The target is a roadblock-type dynein light chain from stony corals (Scleractinia), a small accessory subunit of the dynein motor.

Target sequence: MAERATGEVKDVLKRIEDHENVVGVIIVDKDGQAIHSTLDAMETSYYIQHCSTLTAIARSTIRETDPTDDIQFFRIRTKKFEIMLAPERDYLLIVLQNIKTAGKFP

The site combined a helical stretch (Q49 to E64) with neighbouring strands and loops (V28 to G32 and P87 to L92). The binder was a 115-residue nanobody, numbered here sequentially along its chain.

Starting nanobody: QVQLVESGGGLVQAGGSLRLSCAASGFTSIINYMAWYRQAPGKEREWVAAITLLTGSTKYADSVKGRFTISRDNAKNTVYLQMNSLKPEDTAVYYCYVIGISDYWGQGTQVTVSA

Folding the sequences together gives this model.
């Protein structure tokens, strides 16, 4: 099951990375290590550090409200770009997207 | 490596008390939510109590309210479960749980309450 799930993750990663607005993709394992990244080492470390903390807080906020619930994903849109965060069992998916085409949301 | 280590389980007579501890290490993010779950033989794992660092909130399952108290030592990333007025139905393996980028579980500590 783990290998099949990994293969499905690889397929999803390729589709995400092929989107023209996507400028970065990082996959983080349970120990906080990057197992995939399209960014350089310094940027990868930076986003892992901050996005892991954001994810832990977001997940705990939902769990505190309803202990049977959990976040599937969340997006942070700034004036300049968007971060999508999707915790998935043993991994965290981080996607960075441009919003140069403001007003055109997918 | 992320680790959760429970301790403090054992055999106790009904009406007695136990204090469970769970030390968390190896996390790269803040540990905001820590909880205890338990699983009795032949039953599903059930939530028992939770504590949240940023809000200071504590919550308890109805079956343990007034008898169990959850607390934490933030400097040590350690959560405690003080279990008073124990009943035979509290017999279970107690698991520590932390939310991070994933779900993190300890290996469990056995609590056995004899009549």

All structures and binding changes were computed, and none was measured in the lab. Each variant was made from, and compared with, the best design so far, called the parent.

## Variant 1: T28->P/S29->G

In CDR1, T28 grazed target D31 and G32, while S29 rested against target S52. Scored against the target, the variant showed a predicted gain in affinity and became the parent. P28 packed on D31 and G32, G29 made only light contact, and binder I30 gained a backbone hydrogen bond to target T53. A rigid proline beside a flexible glycine may have helped the loop settle, though their contributions weren't separated.

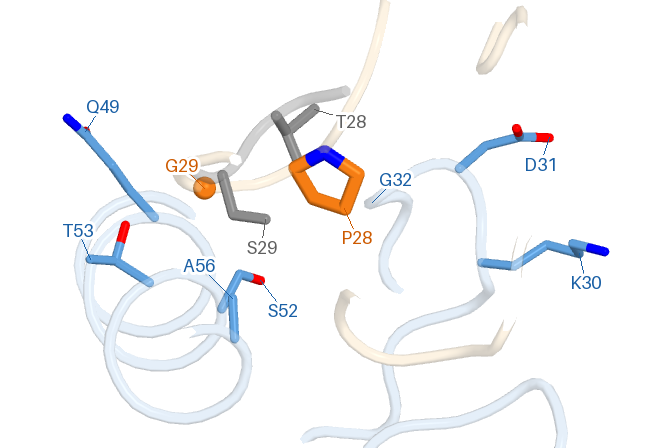
T28->P/S29->G near target D31, G32 and S52, with old side chains gray, new ones orange and target residues blue. The close-ups each come from a single predicted structure, whose polar contacts are dashed; the text counts only contacts that most of the models share.

## Variant 2: G29->D

Binder G29 lay lightly against target Q49, S52 and T53. My read of the prediction: probably a large loss in affinity. The aspartate packed on S52 and T53, but binder I30 lost its backbone hydrogen bond to T53. A charged group with no complementary partner may have nudged the loop out of place.

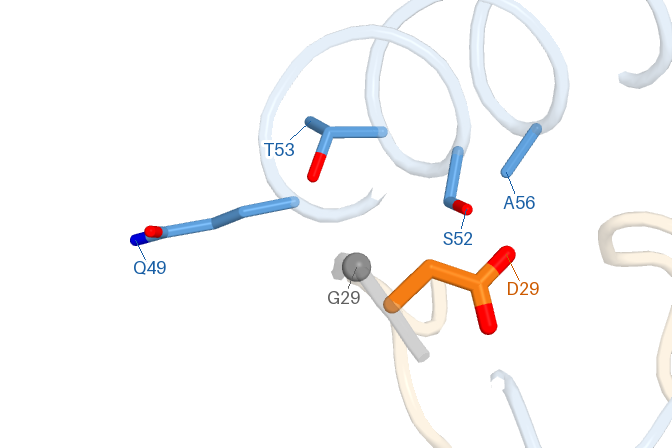
G29->D beside target Q49, S52 and T53.

## Variant 3: P28->W/G100->S/Y104->E

P28 packed on target D31 and G32. In CDR3, the G100 backbone hydrogen-bonded to target R59, and Y104 lay on target K30 and bonded to its backbone. According to the prediction, these substitutions made the binder much worse at holding the target. W28 reached further, to target I48, Q49 and S52, but S100 and E104 hardly touched their partners, and binder V2 and I30 lost backbone hydrogen bonds. The extra bulk apparently couldn't compensate for the lost bonds.

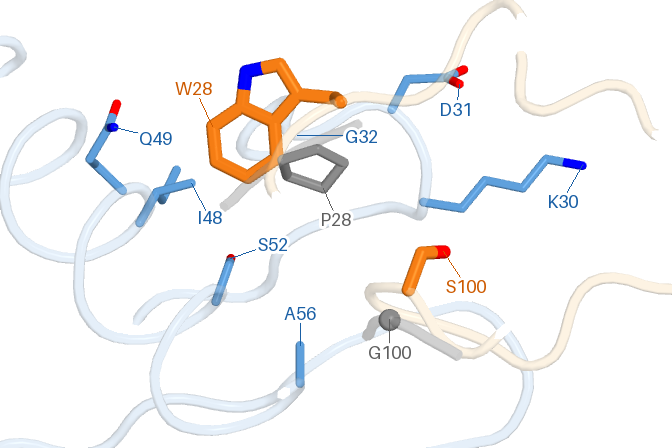
P28->W/G100->S with target D31, G32, I48, Q49 and S52.

## Variant 4: G29->A/I30->F/D103->G

Binder G29 brushed the target helix, I30 packed on target T53 and I57, and D103 in CDR3 formed a salt bridge with target R59. This form was predicted to perform far worse than the parent. It had no reliable placement on the target, so there were no contacts to interpret. Crowding in CDR1 and removal of the salt bridge were both plausible causes.

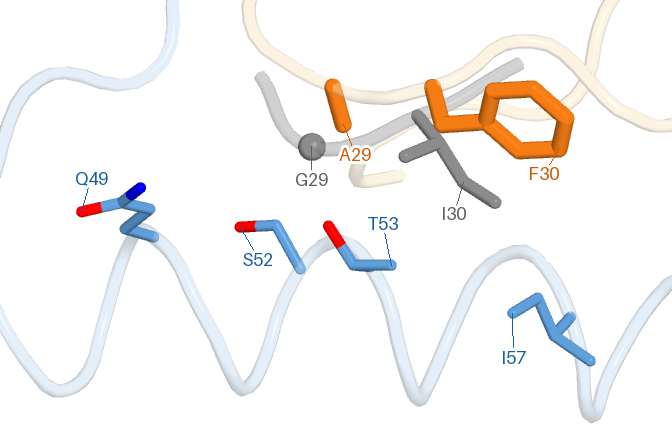
G29->A/I30->F beside target S52, T53 and I57.

## Variant 5: I99->L

I99 in CDR3 packed against target R59 and R63. The computed result was a gain in affinity, and leucine was carried forward. L99 touched the same arginines, while binder I101 lost contact with target V28 and binder S102 lost a hydrogen bond to target D90. The contacts didn't explain the gain. Perhaps leucine, branching further from the backbone, fitted the arginines' hydrocarbon stems better.

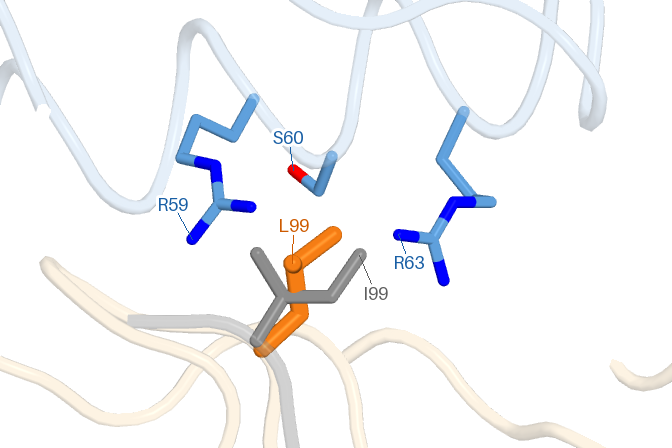
I99->L against target R59, S60 and R63.

## Variant 6: S57->G/K59->R/L99->V

In CDR2, S57 and K59 only skimmed target E64, while L99 sat on target R59 and R63. I read this prediction as a probable large drop in affinity. Neither new CDR2 residue kept a steady contact. V99 packed on target R59 and S60 but no longer R63, which instead paired with binder D103. Valine may have been too short to span both arginines, but it wasn't tested alone.

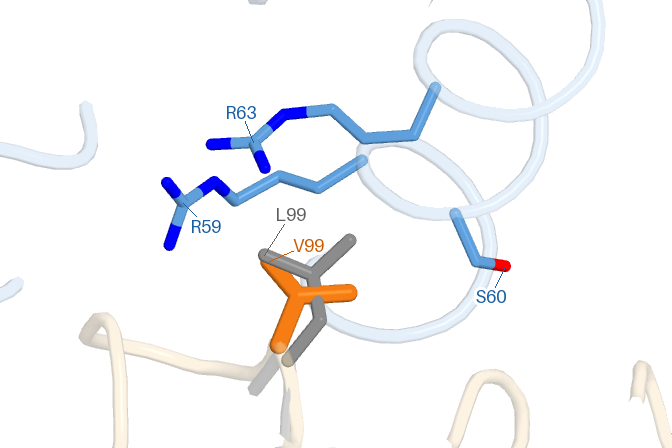
L99->V beside target R59, S60 and R63.

## Variant 7: Y104->W

Binder Y104 packed on target K30 and hydrogen-bonded to its backbone. The prediction had the binder holding the target less well after this substitution. Tryptophan kept both interactions, so the contacts offered no explanation. The larger ring may simply have been a poorer fit along the lysine.

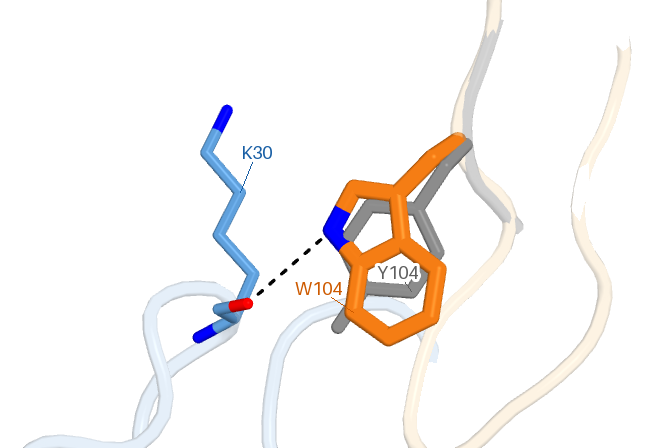
Y104->W next to target K30.

## Variant 8: I30->T/N32->K

In CDR1, I30 packed on target T53 and I57 and bonded to T53 through its backbone, and N32 hydrogen-bonded to target S60. Against the target, this form was modelled as much poorer than the parent, and its binding position was uncertain. Threonine offered less hydrophobic surface, and lysine put a positive charge near target R59 and R63. Either could have been responsible.

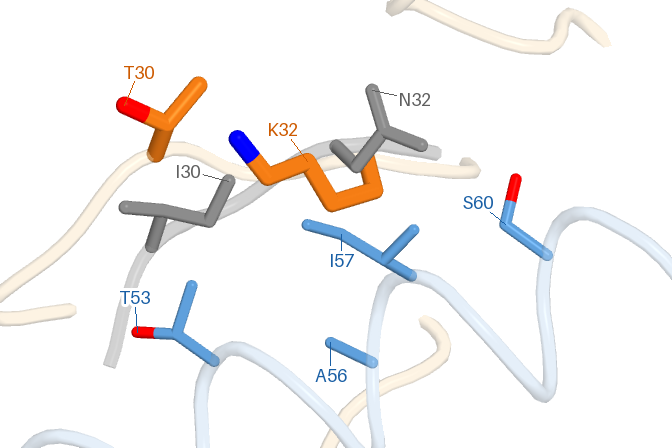
I30->T/N32->K with target T53, I57 and S60.

## Variant 9: Y97->P/S102->T/D103->S

In CDR3, Y97 hydrogen-bonded to target R63, and D103 paired with target R59. S102 touched target K30 and hydrogen-bonded to R59 and the R89 backbone. The variant showed a large predicted loss in affinity, with no dependable docking arrangement. It removed polar partners for both helix arginines, and proline could also have distorted the strand entering CDR3.

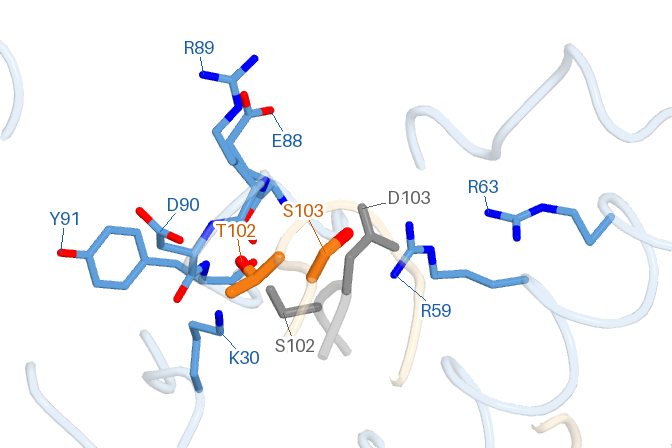
S102->T/D103->S laid onto the parent's pose, near target K30, R59, R63 and R89.

## Variant 10: L54->S/S57->R

In CDR2, L54 packed on target I57, and S57 just reached target E64. My reading of the model: probably no real difference in affinity, so the parent stayed. S54 had no steady contact, and the new arginine only grazed E64. Either the leucine contact mattered little or the two substitutions offset each other.

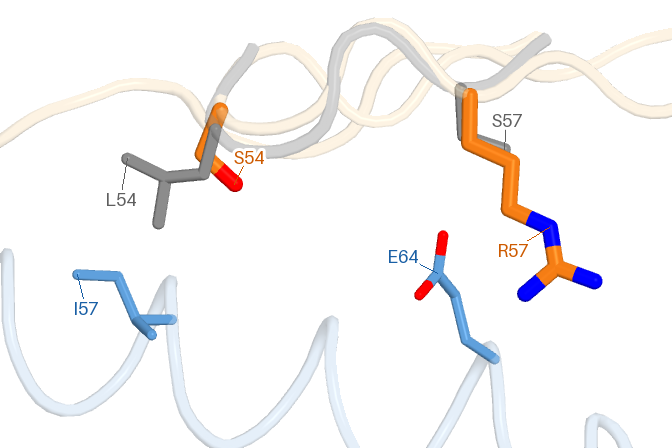
L54->S/S57->R near target I57 and E64.

## Variant 11: K59->D

Binder K59 made only marginal contact with target E64. By the prediction, the substitution left the binder no better or worse at holding the target, and it wasn't kept. D59 had no lasting contact, while binder P28 picked up target S52. Tolerating a charge reversal suggested that this position lay outside the working interface.

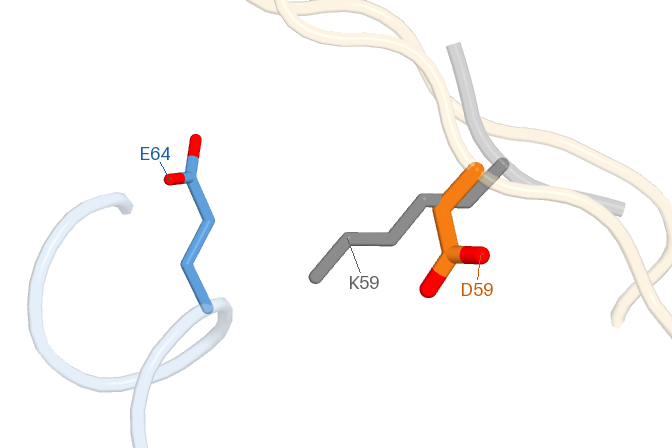
K59->D near target E64.

## Variant 12: Y33->F/Y104->S

Y33 in CDR1 packed on target S60 and R63, and Y104 held target K30. This form was computed to perform far below the parent, and no convincing complex emerged. Position 33 lost only a hydroxyl whereas 104 lost its whole ring, so I would suspect the latter, although the pair wasn't separated.

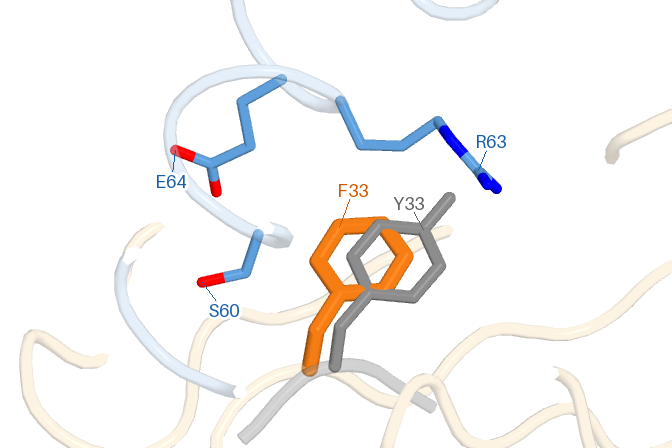
Y33->F beside target S60, R63 and E64.

## Variant 13: I101->Y

I101 in CDR3 packed among target S52, T55 and L92. The variant came back with no real change in predicted affinity, and isoleucine stayed. Tyrosine kept those contacts, added target D29 and Y91, and hydrogen-bonded to R59 and the backbones of target D29 and G32. Binder P28 traded target D31 for S52. The pocket apparently had room for a ring, but burying a hydroxyl may have cost what the new bonds returned.

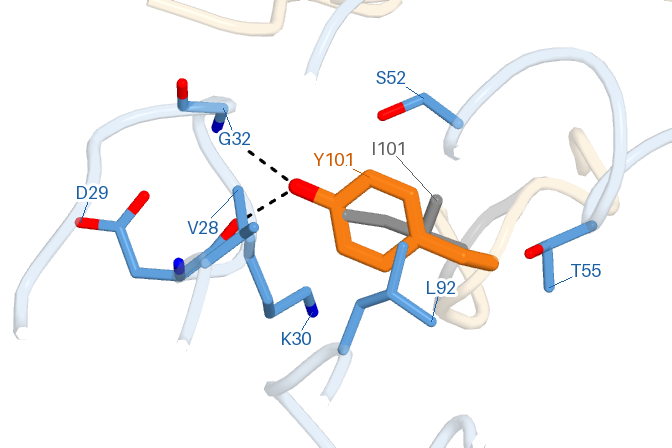
I101->Y among target D29, G32, S52, T55 and L92.

## Variant 14: S57->A/L99->H/Y104->H

Binder S57 grazed target E64, L99 lay on target R59 and R63, and Y104 gripped target K30. I took the prediction to mean a probable steep loss in affinity. The binder couldn't be placed with confidence. Two packing residues had become more polar histidines beside positive target side chains, which seemed a likelier cause than the small change at 57.

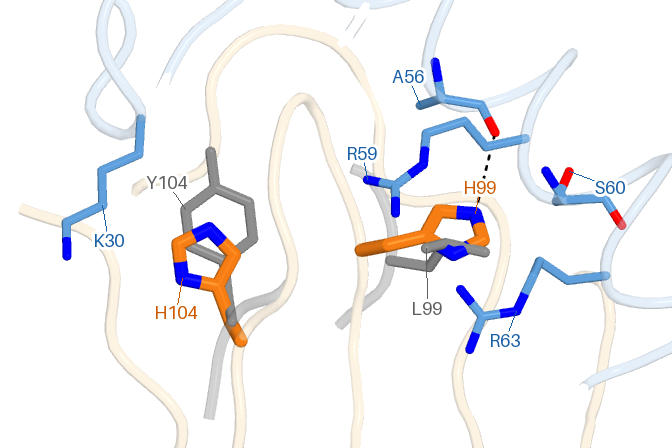
L99->H/Y104->H near target K30, R59 and R63.

## Variant 15: P28->S

Binder P28 packed on the target loop at D31 and G32. According to the prediction, this substitution made the binder far worse at holding the target. Serine only brushed those residues and target I48 and S52. This lone substitution showed that proline mattered in this parent, presumably through its compact ring and backbone rigidity.

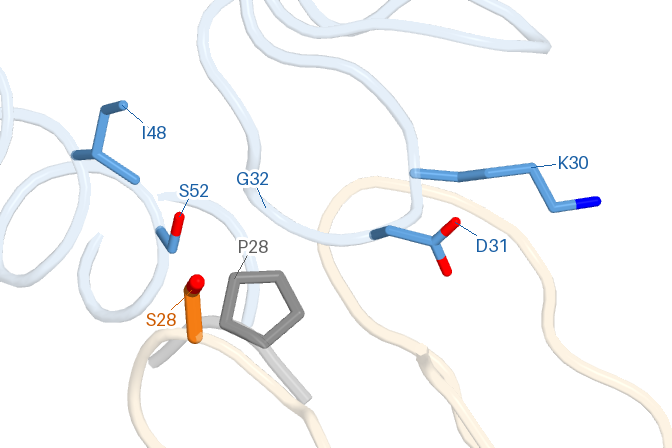
P28->S beside target D31, G32, I48 and S52.

## Variant 16: T52->I/S57->R/K59->D

In CDR2, T52 packed on and hydrogen-bonded to target E64, which S57 and K59 barely reached. This form was predicted to outperform the parent and replaced it. I52 kept the packing without the hydrogen bond, R57 formed a salt bridge with E64, and D59 had no steady contact. Binder N32 also gained packing on target S60.

S57->R and K59->D had each appeared in a neutral variant, so the gain seemed to need either I52 or the combination. Removing the threonine hydroxyl and the nearby lysine may have freed E64 to pair with the arginine.

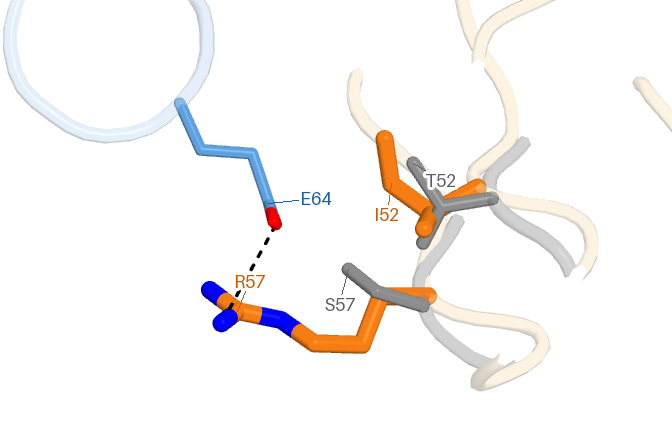
T52->I/S57->R around target E64.

## Variant 17: P28->T/G29->S/R57->S

Binder P28 packed on target D31, G32 and S52, G29 skimmed the helix, and R57 paired with target E64. Restoring the starting residues here gave a computed loss in affinity, so the parent stayed. T28 touched only G32, S29 packed on target S52 and T53, and the salt bridge disappeared. That fitted the earlier gains, without showing which reversion cost most.

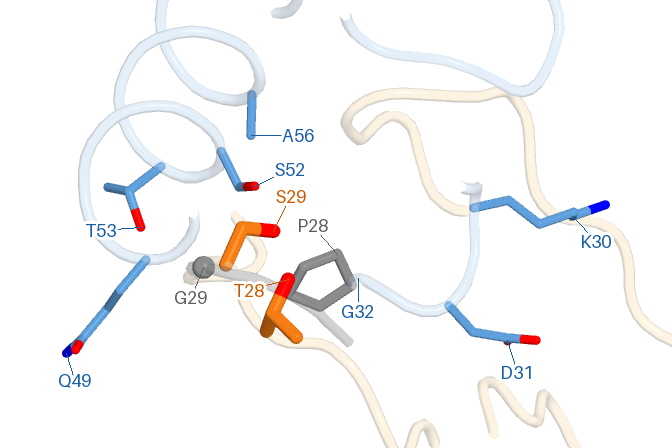
P28->T/G29->S beside target D31, G32, S52 and T53.

## What the target wants

The best design was variant 16, carrying T28->P/S29->G/T52->I/S57->R/K59->D/I99->L. Its predicted binding was far better than that of the start, with a confidently modelled interface.

Final nanobody: QVQLVESGGGLVQAGGSLRLSCAASGFPGIINYMAWYRQAPGKEREWVAAIILLTGRTDYADSVKGRFTISRDNAKNTVYLQMNSLKPEDTAVYYCYVLGISDYWGQGTQVTVSA

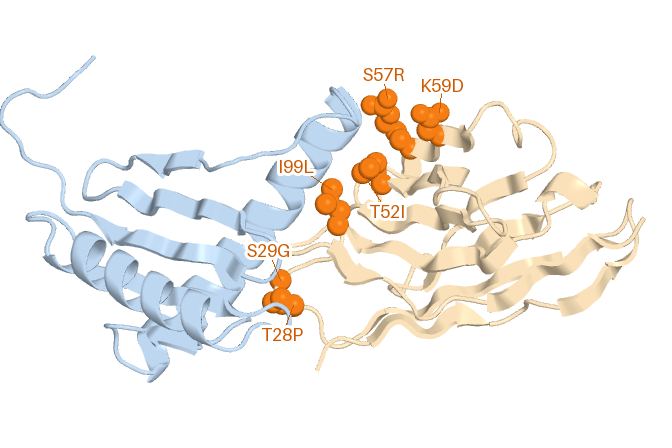
The final complex, with the target pale blue, the binder pale orange and side chains that differ from the start as orange spheres.

In CDR1, the predictions favored proline at 28 against target D31 and G32, followed by glycine at 29. Serine at 28 and aspartate at 29 were each very costly. Binder I30 supplied hydrophobic packing on target T53 and I57, N32 a hydrogen bond to target S60, and Y33 a ring against target R63, though none was varied alone.

In CDR3, the predictions favored leucine at 99 across target R59 and R63, and tyrosine over tryptophan at 104 on target K30. Position 101 accepted isoleucine or tyrosine in the pocket by target L92. Binder Y97, G100, S102 and D103 provided polar bonds to the two arginines and look worth preserving, although that evidence came only from combined substitutions.

In CDR2, the favored combination put isoleucine at 52 and arginine at 57 around target E64, while position 59 tolerated either charge. Overall, the predictions argued against disturbing the polar network around target R59 and R63, replacing Y104, or adding bulk just to make more contacts.